The target is a VRR-NUC domain-containing protein: MLDDEPMIELEGDRKKGKVEKRKLLERDIENAVCKYARDRYGMKAEKFTSPGRRAVPDRLFTVPCRRQGGFLFFIEFKAPGKKPTEKQERDHEERRQMGCKVFVVDDIDRGKKIVDAMYAFASEL

The starting nanobody, numbered sequentially along its chain, is: QLQLVESGGGLVQAGGSMRLSCAASRNVAKLIMGWHRQAPGKQRELVAKILYTIIAYADSVKGRFTISRDNTKNTVYLQMNSLKVEDTAVYYCAAGNPTTRKNYWGQGTQVTVSS

This is the structural model for those sequences.
């Protein structure tokens, strides 16, 4: 699996996931994480589409910072326990090779931690 | 409590190379790690930072400096190539916890680039 996702996850998050979250739909997770990003940090969390290319990540997040060139990241959302398709994995890896930040999220708490980490990275140091 | 100890600084000729190391007293795999520098009479400035595989560089060092980490050794590196006199500074290792927002700083190591 890709280094970005495992390295962001806290050890405790992997050991003891909340089983009740398997009833959430992908859109429930996406909506919760996007709302968190907007409300807590003032991010934009916009649907990302590319005509003719269906395997692109679901959301593009824009972090409110004053850095030259801005700070952006993508999240692909999945229902709990679901993985990206092979086409999605290929697209994500191509973007990572170009220096983009692409994460896969199938859990609300994990998504919020990614949002926290990206804001801290953009603002800290 | 987290302690950061820099090493590898010293005197180097312009155009040369040097690698700085930052040893952490405990696991830093989930922290933002970075290098800052302060030249005489100037403000401390970001040089490079890393979180997982996500890296950012100051424009002044892009293409010349490389940050990396070895999580098995709790160590962060700064490889500095094509050094210029303007790179002369005290270099500081820094760590930031993205959850608690707590920051940690090393004592610094001197890098002097002579013409």
């Amino acid at each position: 699996m890709l280094d970005d996702e495992p390295m962001i996850e806290l050890e405790g998050d992997r050991k003891k996931g909340k089983v009740e979250k398997r009833k959430l739909l992908e859109r429930d997770i996406e909506n919760a994480v996007c709302k968190y990003a907007r409300d807590r940090y003032g991010m934009k969390a916009e649907k990302f589409t590319s005509p003719g290319r269906r395997a692109v990540p679901d959301r593009l997040f824009t972090v409110p910072c004053r850095r030259q060139g801005g700070f952006l990241f993508f999240i692909e959302f999945k229902a709990p326990g679901k993985k990206p398709t092979e086409k999605q994995e290929r697209d994500h890896e191509e973007r990572r090779q170009m220096g983009c930040k692409v994460f896969v999220v199938d859990d609300i708490d994990r998504g919020k931690k990614i949002v926290d980490a990206m804001y801290a990275f953009a603002s800290e140091l | 409590q987290l302690q950061l100890v820099e090493s590898g600084g010293g005197l180097v000729q312009a155009g040369g190379s040097m690698r700085l190391s930052c040893a952490a007293s405990r696991n830093v795999a989930k922290l933002i790690m970075g290098w800052h520098r302060q030249a005489p009479g100037k403000q401390r400035e970001l040089v490079a930072k890393i979180l997982y595989t996500i890296i950012a560089y100051a424009d002044s060092v892009k293409g010349r400096f490389t940050i990396s980490r070895d999580n098995t050794k709790n160590t962060v590196y700064l490889q500095m190539n094509s050094l210029k006199v303007e790179d002369t500074a005290v270099y500081y290792c820094a760590a930031g916890n993205p959850t608690t927002r707590k920051n940690y700083w090393g004592q610094g190591t001197q890098v002097t680039v002579s013409s």

All structures and outcomes here are a model's predictions, plausible but not measured.

The first mutant, G34->V/L51->K, is computed to be unfavorable. In the starting binder, G34 of CDR1 grazes target L125, while L51 of CDR2 rests against A117 and F121 on a target helix. The mutant has no reliable pose. A charge against that nonpolar surface could be costly, as could added bulk at position 34, but the two effects cannot be separated.

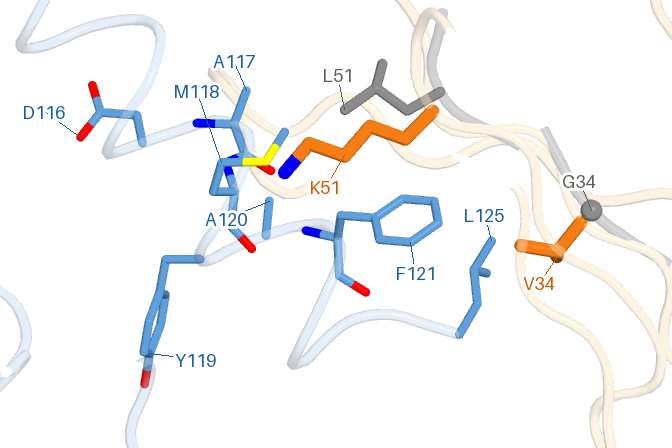
G34->V/L51->K is overlaid on the earlier pose near target A117, F121 and L125, with old side chains in gray, new ones in orange and target residues in blue. Each close-up shows one of several predicted models, with close polar atoms joined by dashes; the discussion ignores those that don't recur across predictions.

With A56->T/R101->V, predicted affinity decreases. The binder's A56 in CDR2 lies against target F121, and its R101 in CDR3 leans on target A120. Both replacements branch close to the backbone and may fit these spots poorly, though the model cannot place the mutant well enough to tell.

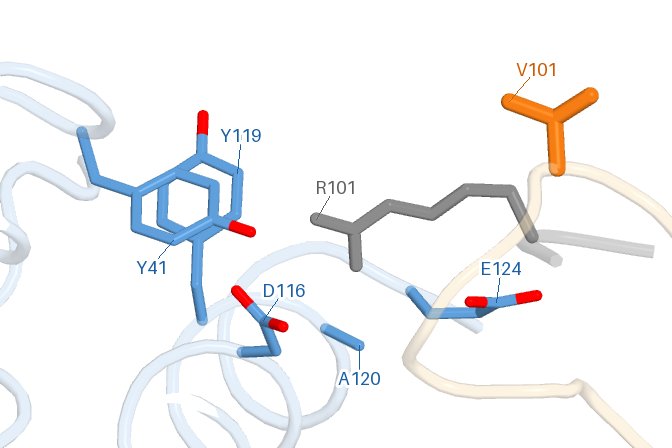
R101->V is superimposed on the earlier pose beside target D116, A120 and E124.

L51->V on its own is disfavored by the calculation. Valine keeps the hydrophobic character of the leucine that meets target A117 and F121, but has less reach. No dependable pose emerges, so it is only an inference that the binder, as it stands, needs that reach.

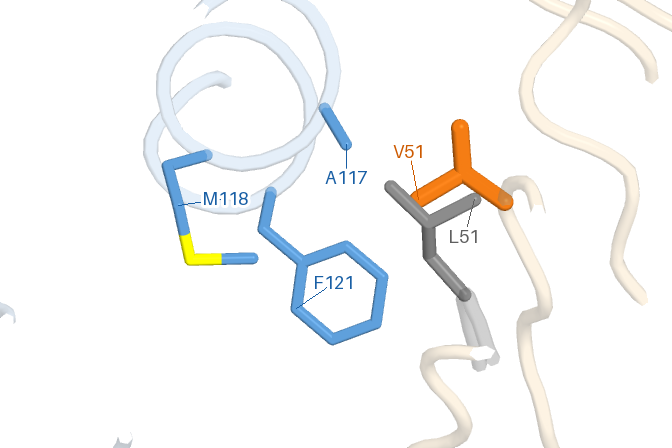
L51->V is shown with target A117, M118 and F121.

Predicted affinity decreases for K30->H/I54->V. The binder's K30 in CDR1 only brushes target E9 and E11, whereas I54 in CDR2 nestles among target K101, F103, M118 and F121. Trimming such a well-surrounded side chain is a plausible cost, but the mutant's placement is uncertain and the histidine may contribute.

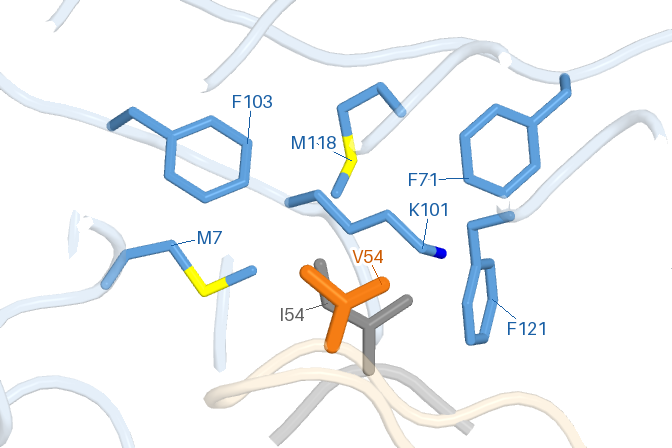
I54->V appears among target K101, F103, M118 and F121.

T53->R/A56->W leaves predicted affinity about the same, so the starting design remains the incumbent. In CDR2, position 53 trades a faint contact with target D3 and M7 for an equally faint one with D3 and D4, forming no salt bridge. Tryptophan at 56 lies against target F121 just as alanine does, and its large ring finds no additional partner.

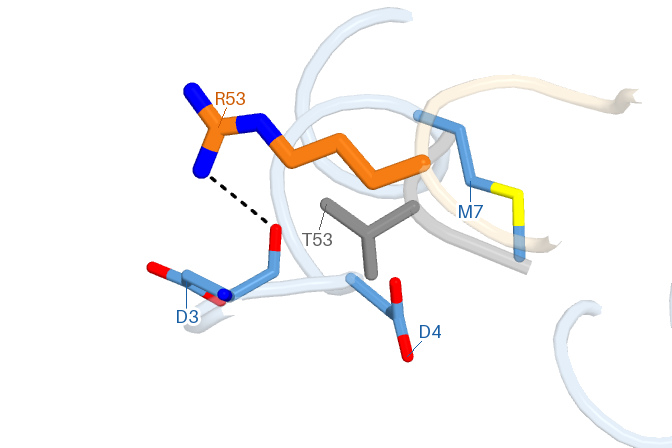
T53->R is shown near target D3, D4 and M7.

The pairing T53->R/R101->Y is computed to be unfavorable. It removes the binder arginine that leans on target A120, and yields no trustworthy pose. Since R53 is tolerated in the previous mutant, suspicion falls on the tyrosine, although neither replacement is tested alone.

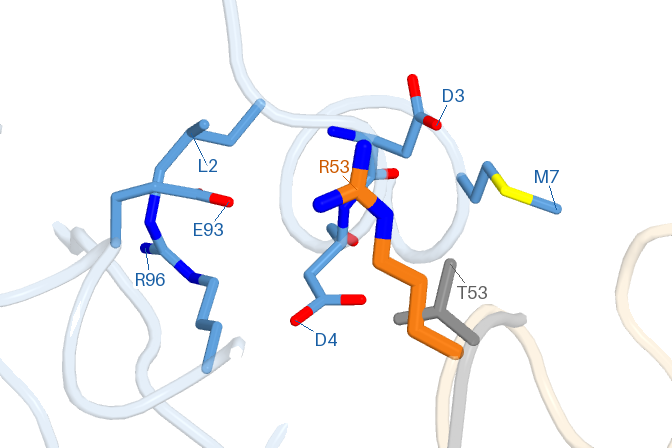
T53->R is overlaid on the earlier pose near target D3, D4 and M7.

For I50->V/G96->K, the calculation is essentially neutral. Position 50 in CDR2 skims target F121 with either side chain. In CDR3, G96 has no consistent partner, while the new lysine lies along target E124 and forms a salt bridge with it. However, the binder shifts: its I32 and H36 lose their packing against target L125, and its R101 approaches the similarly charged target R40. These changes may cancel the gain.

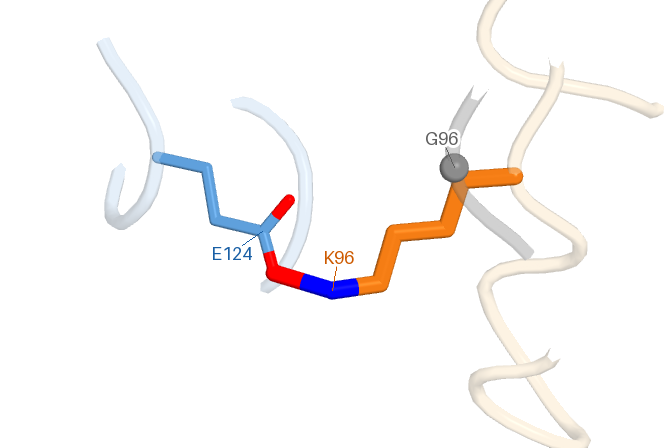
G96->K is shown beside target E124.

I55->V makes little difference to predicted affinity. Both side chains sit at the edge of target F121, so this CDR2 position has little direct contact to lose. The pose moves, bringing binder R101 near target R40 and breaking the hydrogen bond from binder K49 to the backbone of target E124. The incumbent stays.

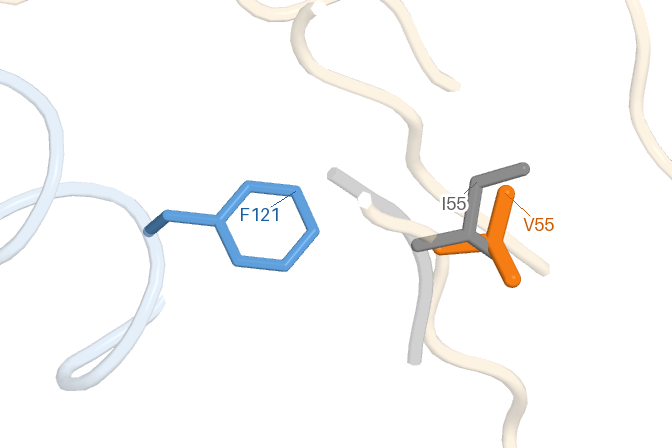
I55->V appears next to target F121.

The calculation disfavors P98->Q. This CDR3 proline makes only light contact with target D116, A117 and A120, which does little to explain the result, and the mutant cannot be placed reliably. Proline restricts the backbone, so its value may lie in shaping the loop.

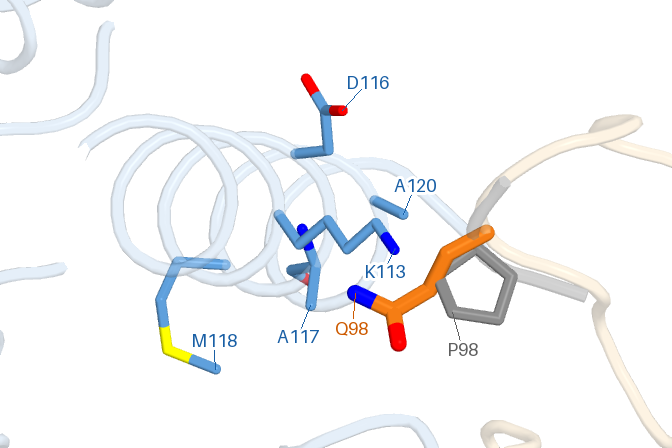
P98->Q is superimposed on the earlier pose by target D116, A117 and A120.

K49->Y/P98->Q is computed to be unfavorable. The binder's K49 in CDR2 hydrogen-bonds to the backbone of target F121 and E124 and lies against F121 and L125, despite the nearby positive charge of target R67. Tyrosine would probably struggle to copy that arrangement. Still, there is no clear pose to inspect, and P98->Q alone could account for the loss.

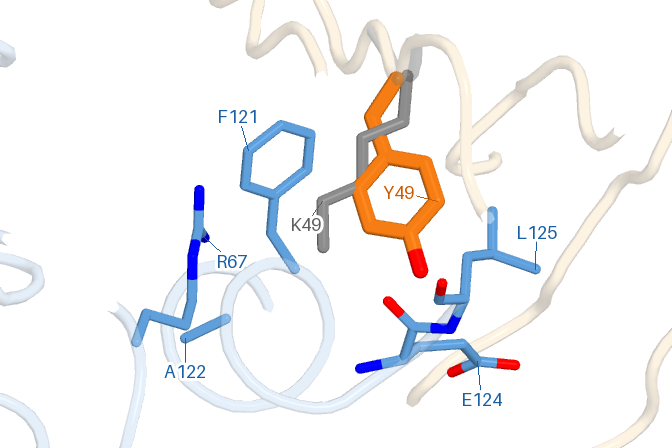
K49->Y is overlaid on the earlier pose among target R67, F121, E124 and L125.

With K30->D, predicted affinity increases, and this mutant becomes the incumbent. The lysine only brushes target E9 and E11, and the aspartate has no steady partner, so direct contacts do not explain the gain. The binder shifts, settling P98 against target A120 while giving up Y52's contact with target I8 and K49's hydrogen bond to target E124. Reversing the charge may suit the basic residues on the target helix, but that is an inference.

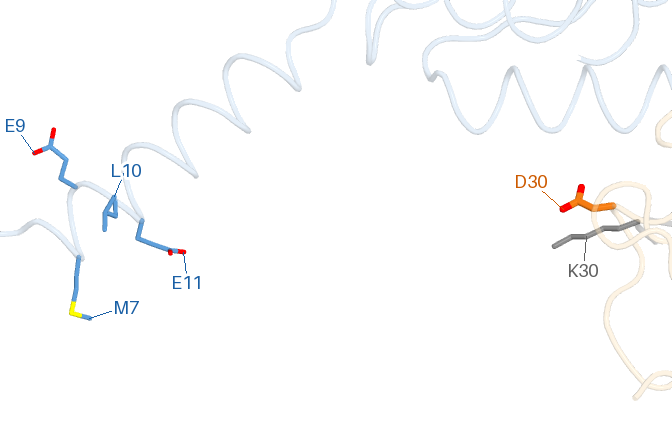
K30->D is shown with target E9 and E11.

Built on this new incumbent, I32->V/I54->M is disfavored by the calculation. The pose moves, yet the partners stay the same: target A120, F121 and L125 for position 32 in CDR1, and target K101, M118 and F121 for position 54. The difference may lie in snugness, since valine is shorter than isoleucine and methionine is more flexible.

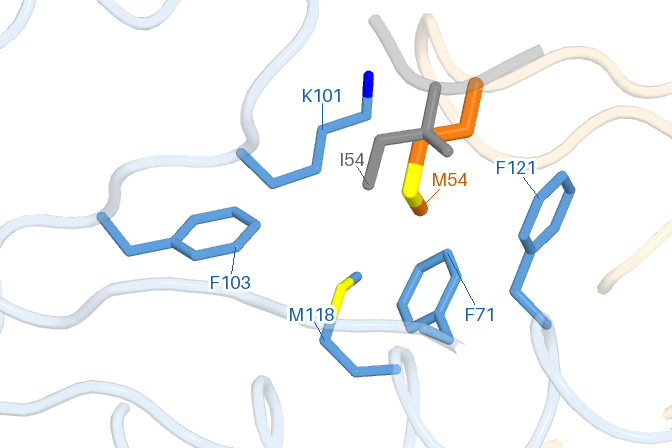
I54->M appears among target K101, F103, M118 and F121.

Predicted affinity decreases sharply with K49->F/I50->L. In the incumbent, K49 both lies against target F121 and hydrogen-bonds to its backbone, while I50 merely skims it. A phenylalanine side chain cannot donate that bond, which makes it the likelier culprit, though the replacements come together and leave no credible pose.

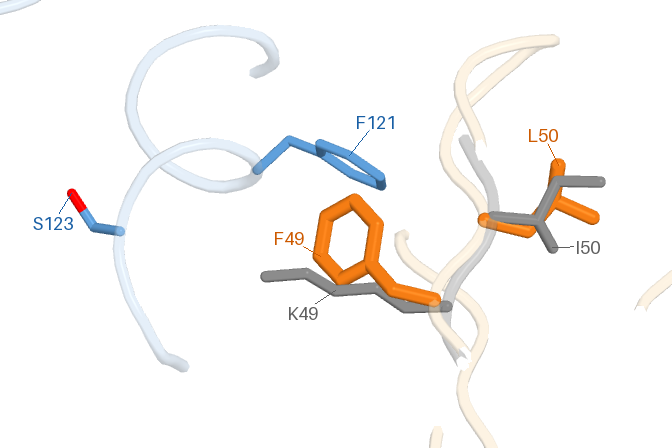
K49->F/I50->L is superimposed on the earlier pose near target F121 and S123.

G96->L/N103->R is computed to be favorable, and both replacements join D30 in the incumbent. Beforehand, these CDR3 positions only graze target L125. Now L96 rests against target E124 and R103 forms a salt bridge with it. Binder K49 also regains its hydrogen bond to the E124 backbone, while P98 loses its packing against target A120. Engaging one glutamate through both shape and charge plausibly explains the gain, though neither replacement can claim it alone.

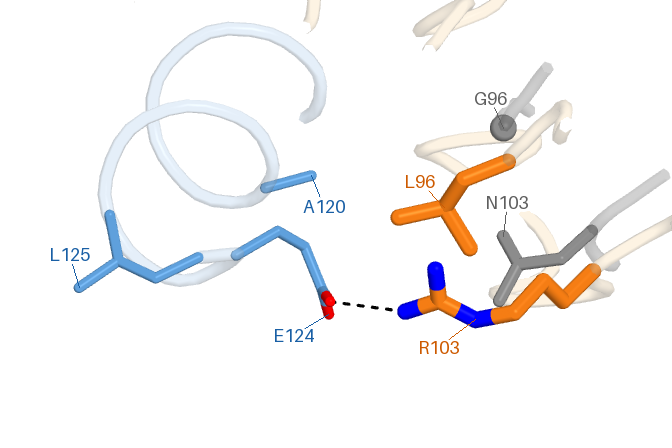
G96->L/N103->R is shown with target A120, E124 and L125.

K49->N is strongly disfavored by the calculation. Asparagine still touches target F121 and hydrogen-bonds to E124, but the lysine's bonds to the backbone of both residues are gone. Even a new salt bridge from binder D30 to target K113 does not compensate. This single replacement suggests that lysine's long reach and terminal amine matter, in line with the tyrosine and phenylalanine mutants.

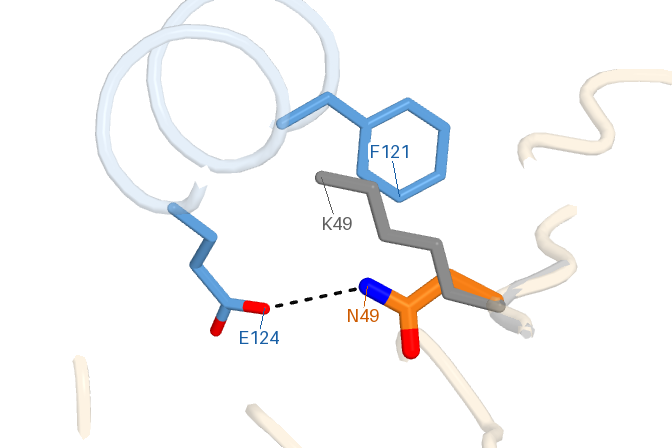
K49->N is shown by target F121 and E124, with the old binder overlaid on the new pose.

L51->V/I55->Y is favored by the calculation and becomes the incumbent. V51 keeps its contact with target F121 but no longer reaches A117, and Y55 skims F121 much as isoleucine does. Neither contact explains the gain, though binder D30 acquires a salt bridge with target K113. Because L51->V alone is unfavorable in the starting design, its effect seems to depend on context: the tyrosine or the earlier replacements may offset or accommodate the shorter side chain.

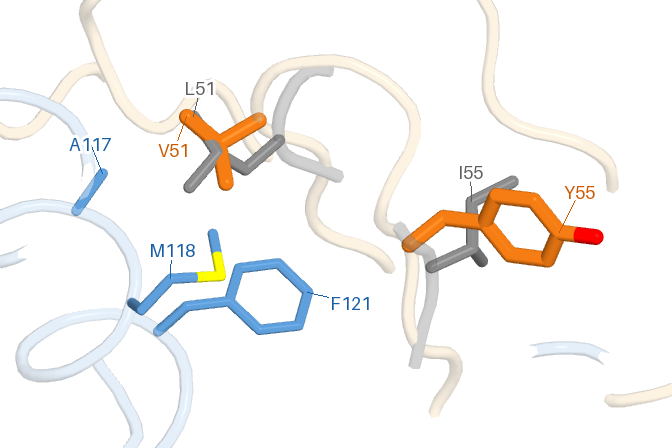
L51->V/I55->Y appears beside target A117, M118 and F121.

The best design of the series carries K30->D/L51->V/I55->Y/G96->L/N103->R, with a confidently modelled interface and far higher predicted affinity than the start: QLQLVESGGGLVQAGGSMRLSCAASRNVADLIMGWHRQAPGKQRELVAKIVYTIYAYADSVKGRFTISRDNTKNTVYLQMNSLKVEDTAVYYCAALNPTTRKRYWGQGTQVTVSS

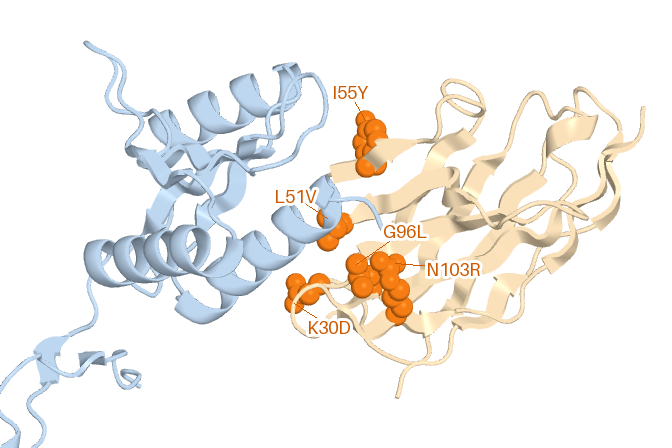
The whole final complex is shown with the target in pale blue, the binder in pale orange and side chains that differ from the start as orange spheres.

The predictions favor a binder that surrounds target F121 with nonpolar side chains. Binder I32, V51, I54 and A56 all meet that residue, with I54 extending to target K101, F103 and M118, and Y52 covering target F103, I114 and A117. Lysine at binder position 49 is the clearest preference, apparently because it can lie against F121 and also hydrogen-bond to its backbone.

Around this core, the calculation favors complementary charge. Binder D30 forms salt bridges with target R110 and K113 in the final model. In CDR3, P98 rests on target D116 and A117, and T99 hydrogen-bonds to D116. Leucine at 96 and arginine at 103 are favored together, although their contacts with target E124 are not among the main ones in the final model. V51 and Y55 are likewise supported only as a pair.

The predictions argue against replacing binder K49 or putting glutamine in place of P98. More tentatively, since the evidence comes from paired replacements, they discourage a positive charge at 51, exchanging the isoleucines at 32 and 54 even for similar residues, and swapping R101 for valine or tyrosine.